# Substitutions in a nanobody designed against a NifU N-terminal domain protein

The target was the NIF system FeS cluster assembly NifU N-terminal domain-containing protein from Nevskiaceae.

Target sequence: MSAPNAYGYPGPIWARFSAPTHVGDLDRPQGRLLLVEVGSPSAKSLLRLQLDLVDGGVAAARFKAYGCPTTIAVGEWLAAWLEHNTVARWPDLHAMQIREALEIPDDRAHCALMGEDAVRALHQQVAA

Starting nanobody, numbered sequentially along the chain: QVQLQESGGGLVQAGGSLRLSCKASGIIVSEYMMTWYRQAPGKERELVALILPGGETITVDSVKGRFTISRDNVQNTVYLEMNNLKPEDTAVYYCNALDQLDWEGYWGQGTQVTVSS

Backbone model:
Amino acid sequence: MSAPNAYGYPGPIWARFSAPTHVGDLDRPQGRLLLVEVGSPSAKSLLRLQLDLVDGGVAAARFKAYGCPTTIAVGEWLAAWLEHNTVARWPDLHAMQIREALEIPDDRAHCALMGEDAVRALHQQVAA
Amino acid sequence: QVQLQESGGGLVQAGGSLRLSCKASGIIVSEYMMTWYRQAPGKERELVALILPGGETITVDSVKGRFTISRDNVQNTVYLEMNNLKPEDTAVYYCNALDQLDWEGYWGQGTQVTVSS
Repeated sequence: MSAPNAYGYPGPIWARFSAPTHVGDLDRPQGRLLLVEVGSPSAKSLLRLQLDLVDGGVAAARFKAYGCPTTIAVGEWLAAWLEHNTVARWPDLHAMQIREALEIPDDRAHCALMGEDAVRALHQQVAA
Repeated sequence: QVQLQESGGGLVQAGGSLRLSCKASGIIVSEYMMTWYRQAPGKERELVALILPGGETITVDSVKGRFTISRDNVQNTVYLEMNNLKPEDTAVYYCNALDQLDWEGYWGQGTQVTVSS
């Protein structure tokens, strides 16, 4: 477990907020494009994910997020996680897993719940 | 066309103060995450302070209590008030505007701050 950095955020959050590598839109998806959006600008927290789904795996994932550093870090973590986890694994993702990986404190737990909600919504799209 | 124009830099003795300005055109600063970065010679650009669209501010610990970010929505300008300046604050300071919804970002040209001992 890392100590909070100079900005008062856990290291895993700040690293992803300050230098995300999965932010943006998919350029040229090869397979099935999936898109989900949870939250809203009026709630001051929004997470949007785009996935290129190929044969039950994620060839690329991208996100956009509106909110605090924790919201952005969840988006980045989740995009990377999806690229390494097939659809069969998606029901295993829980908010506590996100909280533990990013060291999210109790007062930001809703950011982890947003991440879980996003994957559940993506899974429903695939199952339909 | 989006433009960010930094100003207010200069040469100042240690312990002195400066106020940097970032005047924006082509965007509305209150709709953007506005950030001040700095880059010292031979070092990577680093985040110093930011202000979110909702008004929450974040500053790096090394400047907390000395630097304050603010914005003036009427003048469409973001400020960095720098007090008790130290030689290690010497850098080019850049203004950045990011639209979190479109993920489009813009940079100013920078303003030099030099703090002499």

All structures and binding changes described here were computed predictions, not measurements.

Round 1. With p.Leu101Tyr/p.Asp102Val introduced, predicted affinity fell sharply. In the binder's CDR3, Leu101 had rested against the target's Pro41 and Tyr66, while Asp102 made a backbone hydrogen bond to its Lys64. The variant could not be placed reliably. A bulkier 101 or the loss of an acid near the lysine may have been responsible.

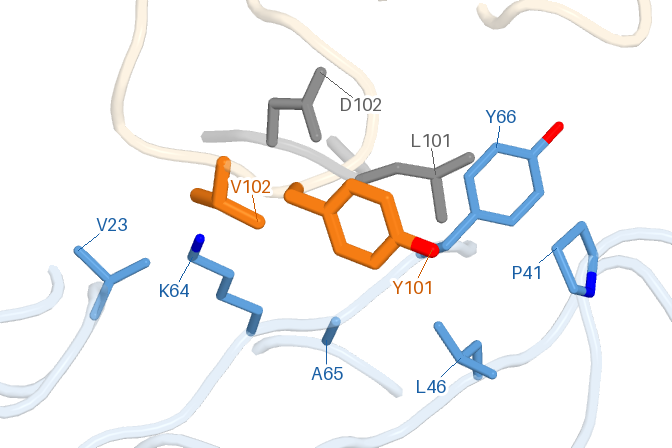
The p.Leu101Tyr/p.Asp102Val variant overlaid on the earlier pose near target Pro41, Lys64 and Tyr66, with old side chains gray, new ones orange and target residues blue. Only one of the repeated predictions is pictured each time, with dashes for its possible hydrogen bonds; the description keeps to bonds found in a majority of the models.

Round 2. The binder with p.Ile58Phe/p.Asp102Phe was predicted to underperform the starting design by a wide margin. Ile58, in CDR2, had nestled against the target's Tyr9, Trp14 and Pro69, where a rigid ring might not fit, and position 102 again lost its charge. No dependable pose emerged to test either explanation.

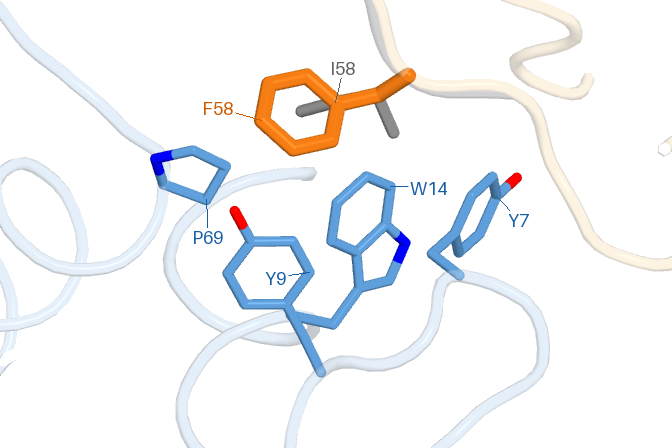
The p.Ile58Phe substitution overlaid on the earlier pose near target Tyr9, Trp14 and Pro69.

Round 3. Modelled binding strength for p.Pro53Thr/p.Ile58Val seemed lower than for the starting design. In CDR2, Thr53 kept proline's contact with the target's Tyr66 and added a hydrogen bond to it. The shorter Val58 touched the target's Ala6 and Tyr9 but lost Trp14 and Pro69, and the binder's Leu101 left Pro41. The lost packing may have outweighed the new bond.

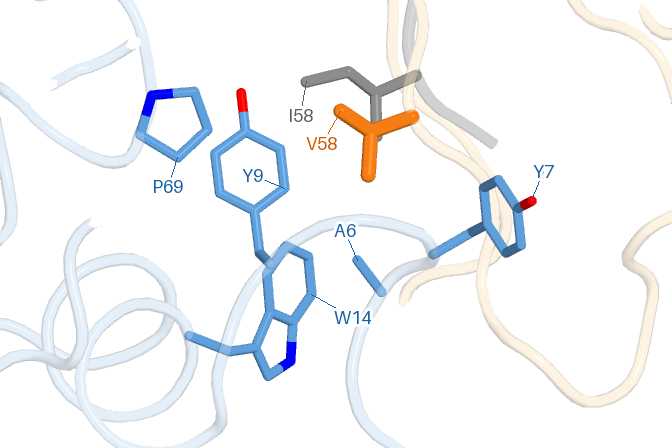
The p.Ile58Val substitution near target Ala6, Tyr9, Trp14 and Pro69.

Round 4. Predicted binding under p.Pro53Val/p.Ile58Leu was impaired, and the variant's position on the target was uncertain. Both sites stayed hydrophobic, so shape may have mattered: valine lacks the backbone-restraining ring that had lain against the target's Tyr66, and leucine branches differently from isoleucine.

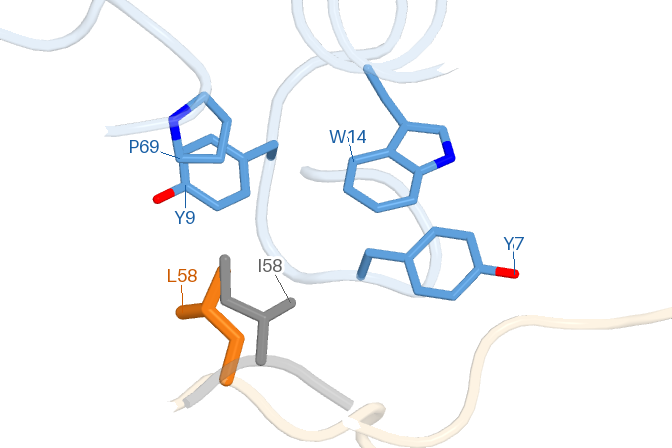
The p.Ile58Leu substitution near target Tyr9, Trp14 and Pro69.

Round 5. With p.Leu50Tyr/p.Asp102Glu introduced, predicted affinity rose, and both substitutions were carried forward. CDR2's Leu50 had touched the target's Phe17, whereas Tyr50 hydrogen-bonded to Tyr9 and lay against Tyr9 and Pro69. Glu102, one carbon longer than aspartate, formed a salt bridge with the target's Lys64. The pose also shifted: the binder's Glu46, Leu52 and Trp103 gained contacts with Tyr7, Gly67 and Phe17 respectively, while its Ile58 lost Trp14 and Pro69 and its Leu101 lost Pro41. Neither substitution could be credited alone.

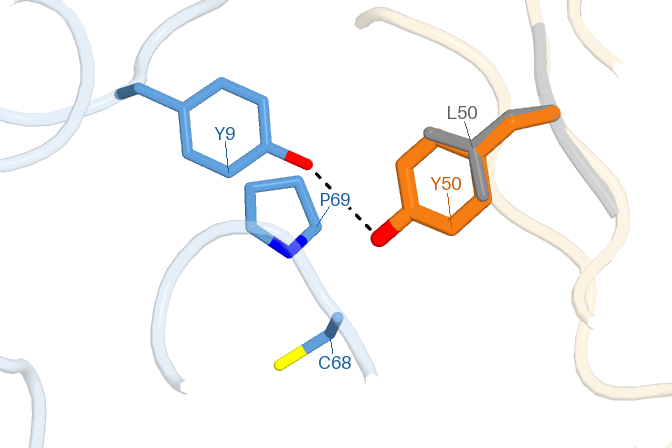
The p.Leu50Tyr substitution near target Tyr9, Cys68 and Pro69, with the old binder overlaid on the new pose.

Round 6. The binder with p.Leu52Ser/p.Pro53Thr was expected to bind far more weakly than the best design so far. Leu52 had covered the target's Gly67 and Cys68, with Pro53 against its Tyr66. No convincing arrangement was found, perhaps because two adjacent polar replacements loosened CDR2.

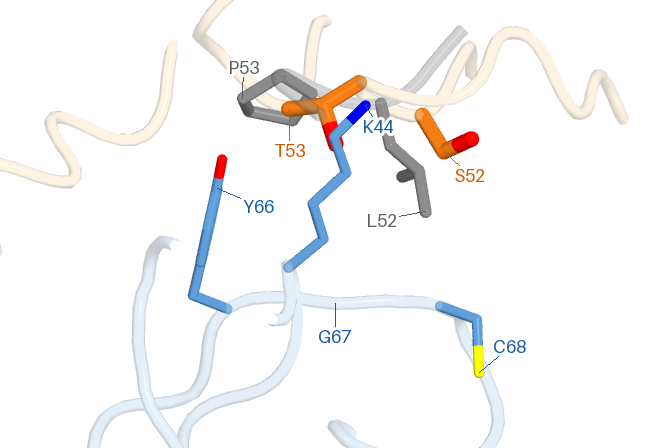
The p.Leu52Ser/p.Pro53Thr substitutions near target Tyr66, Gly67 and Cys68.

Round 7. Computed binding strength for p.Tyr50Met/p.Leu52Ser seemed higher than for the best design so far, and both were kept. Met50 exchanged tyrosine's contacts for the target's Phe17, and Ser52 only grazed Gly67. The binder's Ile58 gained packing against Tyr7, Tyr9 and Pro69, although its Glu46 left Tyr7 and its Trp103 left Phe17. Slimmer side chains may have let CDR2 settle better. Serine was evidently tolerated here, which cast suspicion on the proline's replacement in round 6.

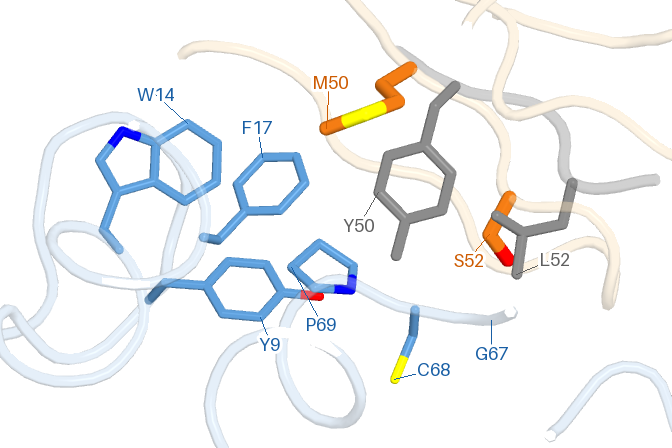
The p.Tyr50Met/p.Leu52Ser substitutions near target Tyr9, Phe17, Gly67 and Pro69.

Round 8. Predicted binding under p.Leu101Asp/p.Trp103Tyr was severely impaired, with no trustworthy pose. By now the binder's Leu101 made a backbone hydrogen bond to the target's Lys64, and its Trp103 lay against Pro20, Val23 and Ile72. Tyrosine, smaller and more polar, may have covered that hydrophobic patch poorly, though the new charge at 101 could also have hurt.

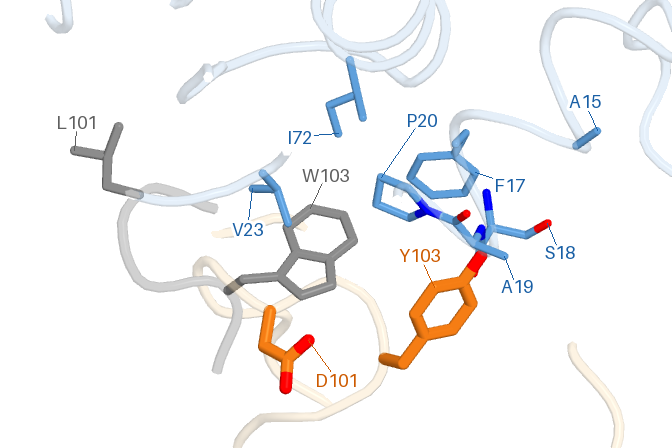
The p.Leu101Asp/p.Trp103Tyr variant overlaid on the earlier pose near target Pro20, Val23 and Ile72.

Round 9. With p.Met33Trp/p.Trp103Tyr introduced, expected affinity dropped steeply, and the complex became uncertain. Met33, in CDR1, had fitted against the target's Phe17 and Cys68, where tryptophan may have been too large. A second heavy loss involving Tyr103 suggested, without proving, that Trp103 mattered.

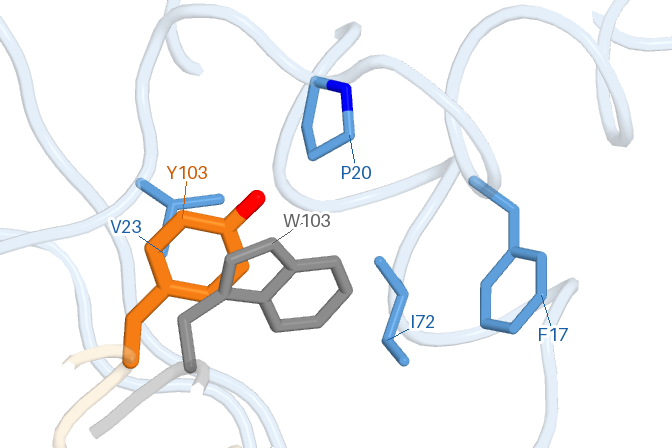
The p.Trp103Tyr substitution near target Phe17, Pro20, Val23 and Ile72.

Round 10. The binder with p.Pro53Lys/p.Glu56Ile was predicted to fall far short of the best design so far. The pair removed both Pro53, which sat against the target's Tyr66, and CDR2's Glu56, which formed a salt bridge with its Arg108. It also made the loop more positive near a basic residue, a possible reason why no clear binding mode was found.

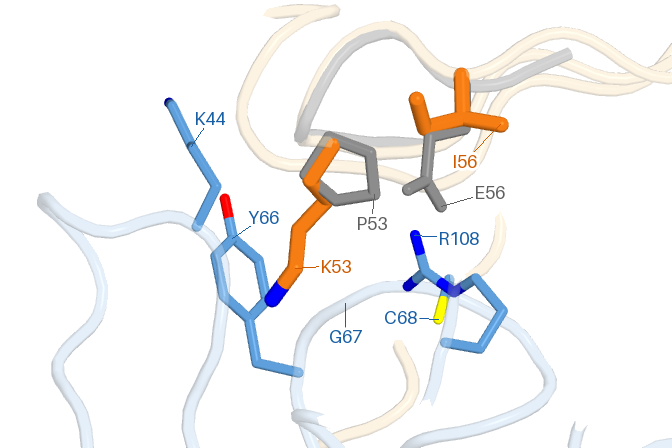
The p.Pro53Lys/p.Glu56Ile variant overlaid on the earlier pose near target Lys44, Tyr66 and Arg108.

Round 11. Modelled binding strength for p.Met33Val/p.Pro53Asp seemed much lower than for the best design so far, and no placement was reliable. Valine may have been too short to reach the target's Phe17 and Cys68 as Met33 had. An acid at 53 did no better than a base, consistent with a preference for proline beside the target's Tyr66.

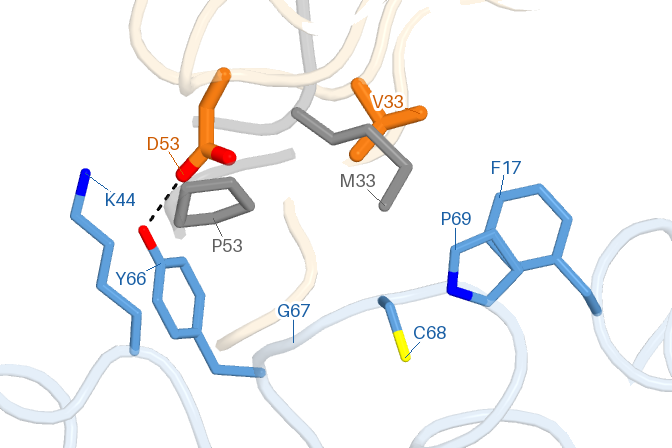
The p.Met33Val/p.Pro53Asp substitutions near target Phe17, Tyr66 and Cys68.

Round 12. Predicted binding under p.Ser30Asp/p.Gly54Asn was essentially preserved, and the pair was not adopted. CDR1's Ser30 had only brushed the target's Lys44 and Tyr66, whereas Asp30 made a salt bridge and a backbone hydrogen bond with Lys44. In CDR2, Asn54 skimmed that lysine as glycine had. Exposed charge pairs often gain little because they compete with water, which may have applied here.

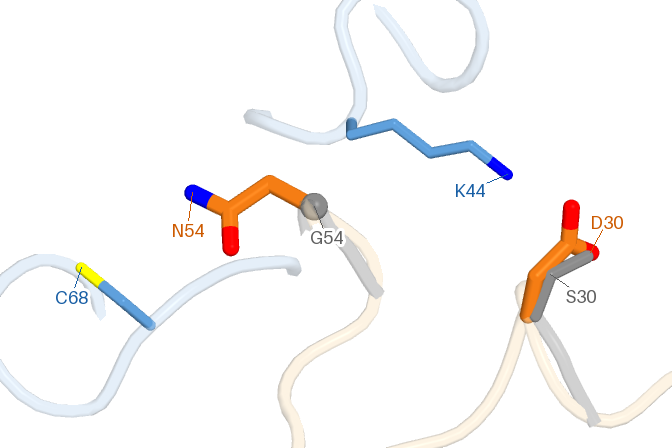
The p.Ser30Asp/p.Gly54Asn substitutions near target Lys44 and Cys68.

Round 13. With p.Gln100Tyr/p.Leu101Trp introduced, computed affinity fell. CDR3's Gln100 had lain against the target's Tyr66 and hydrogen-bonded to the Gly67 backbone. Tyr100 instead bonded to the Phe17 backbone and touched Phe17, Pro20, Val23 and Ile72. Trp101 kept the backbone bond to the target's Lys64, added one to Ala65, and spread over both residues plus Glu37, Leu46 and Arg48. However, the binder's Glu102 lost its salt bridge and its Trp103 lost Ile72, so the new rings apparently displaced more valuable interactions.

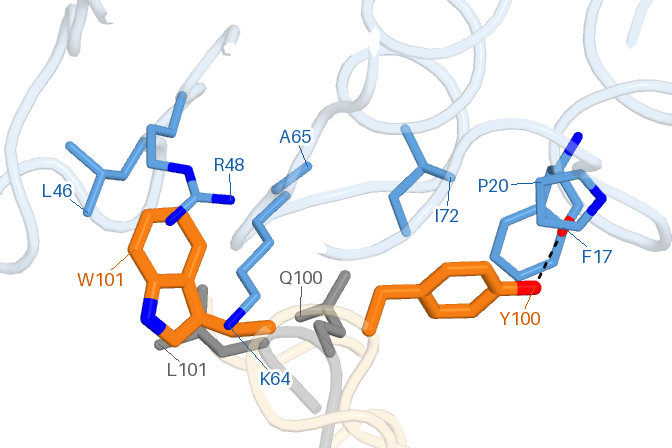
The p.Gln100Tyr/p.Leu101Trp substitutions near target Phe17, Leu46, Lys64 and Ile72.

Round 14. The binder with p.Ser52Thr/p.Ile58Val was predicted to outbind the best design so far, and both substitutions were retained. Where serine had grazed the target's Gly67, Thr52, with its extra methyl group, packed against Cys68. Val58 kept the target's Tyr7, Tyr9 and Trp14 and gave up Pro69, which the binder's Met50 picked up. Valine had accompanied a loss in round 3, so its worth probably depended on the surrounding residues.

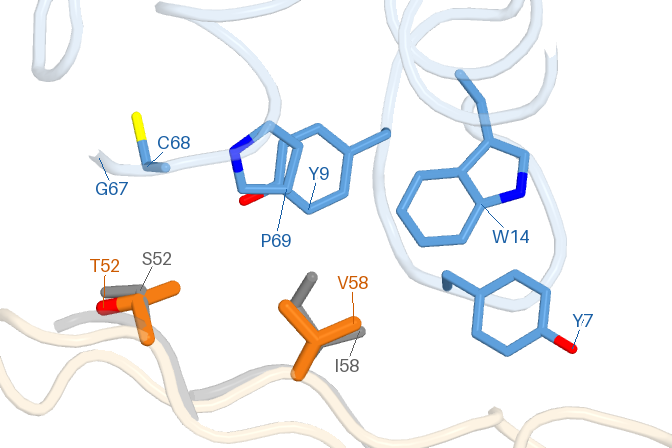
The p.Ser52Thr/p.Ile58Val substitutions near target Tyr7, Trp14, Cys68 and Pro69.

Round 15. Predicted binding strength for p.Ser30His/p.Met33Val seemed lower than for the best design so far. His30 hardly touched the target's Tyr66, much like serine. Val33 lost methionine's contact with the target's Phe17 and found no stable replacement, and the binder's Thr52 slipped off Cys68. As in round 11, valine appeared too short.

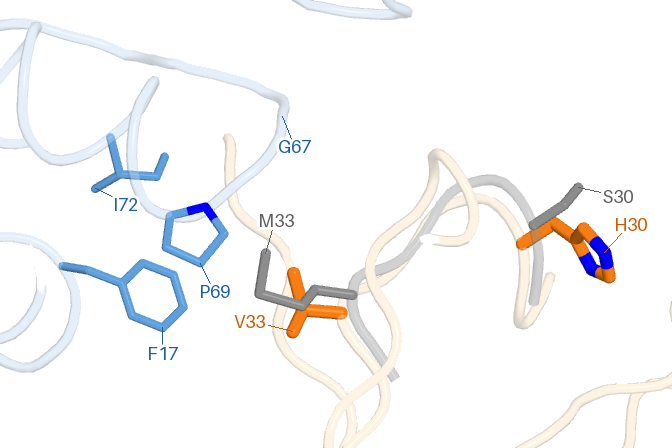
The p.Ser30His/p.Met33Val substitutions near target Phe17, Gly67 and Pro69.

The best design overall came from round 14. It carried p.Leu50Met/p.Leu52Thr/p.Ile58Val/p.Asp102Glu relative to the start and was predicted to bind far better, with a confidently modelled interface.

Final sequence: QVQLQESGGGLVQAGGSLRLSCKASGIIVSEYMMTWYRQAPGKERELVAMITPGGETVTVDSVKGRFTISRDNVQNTVYLEMNNLKPEDTAVYYCNALDQLEWEGYWGQGTQVTVSS

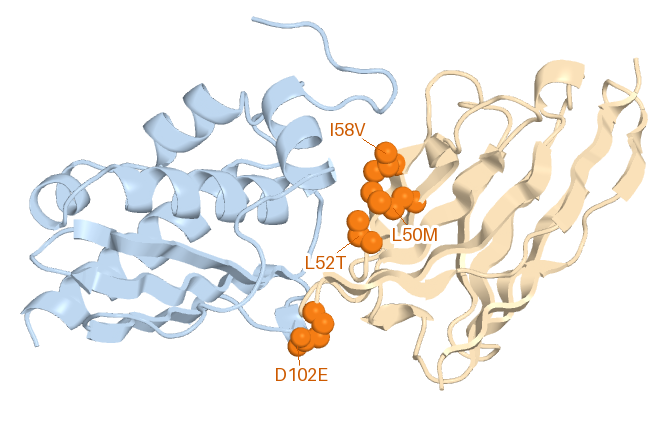
The final complex, with the target pale blue, the binder pale orange and side chains that differ from the start shown as orange spheres.

The predictions favored hydrophobic side chains of moderate size in CDR1 and CDR2: flexible methionines at 33 and 50 against the target's Phe17, a small threonine at 52 against Cys68, proline at 53 against Tyr66, and a compact valine at 58 against Tyr7, Tyr9 and Trp14. The binder's framework residues Leu47, Val60 and Asp61 added packing and backbone hydrogen bonds around the target's Ala6 and Tyr7. In CDR3, the predictions favored Gln100 for the target's Tyr66 and Gly67, the Leu101 backbone and an acidic Glu102 for its Lys64, and a large Trp103 for its Pro20, Val23 and Ile72.

They disfavored replacing the binder's Met33, Pro53 or Trp103, putting hydrophobic residues at 102, and adding large rings at 58, 100 or 101. Because substitutions always came in pairs, these preferences remain inferences. Extra contacts did not by themselves improve predicted binding, particularly when they displaced existing ones.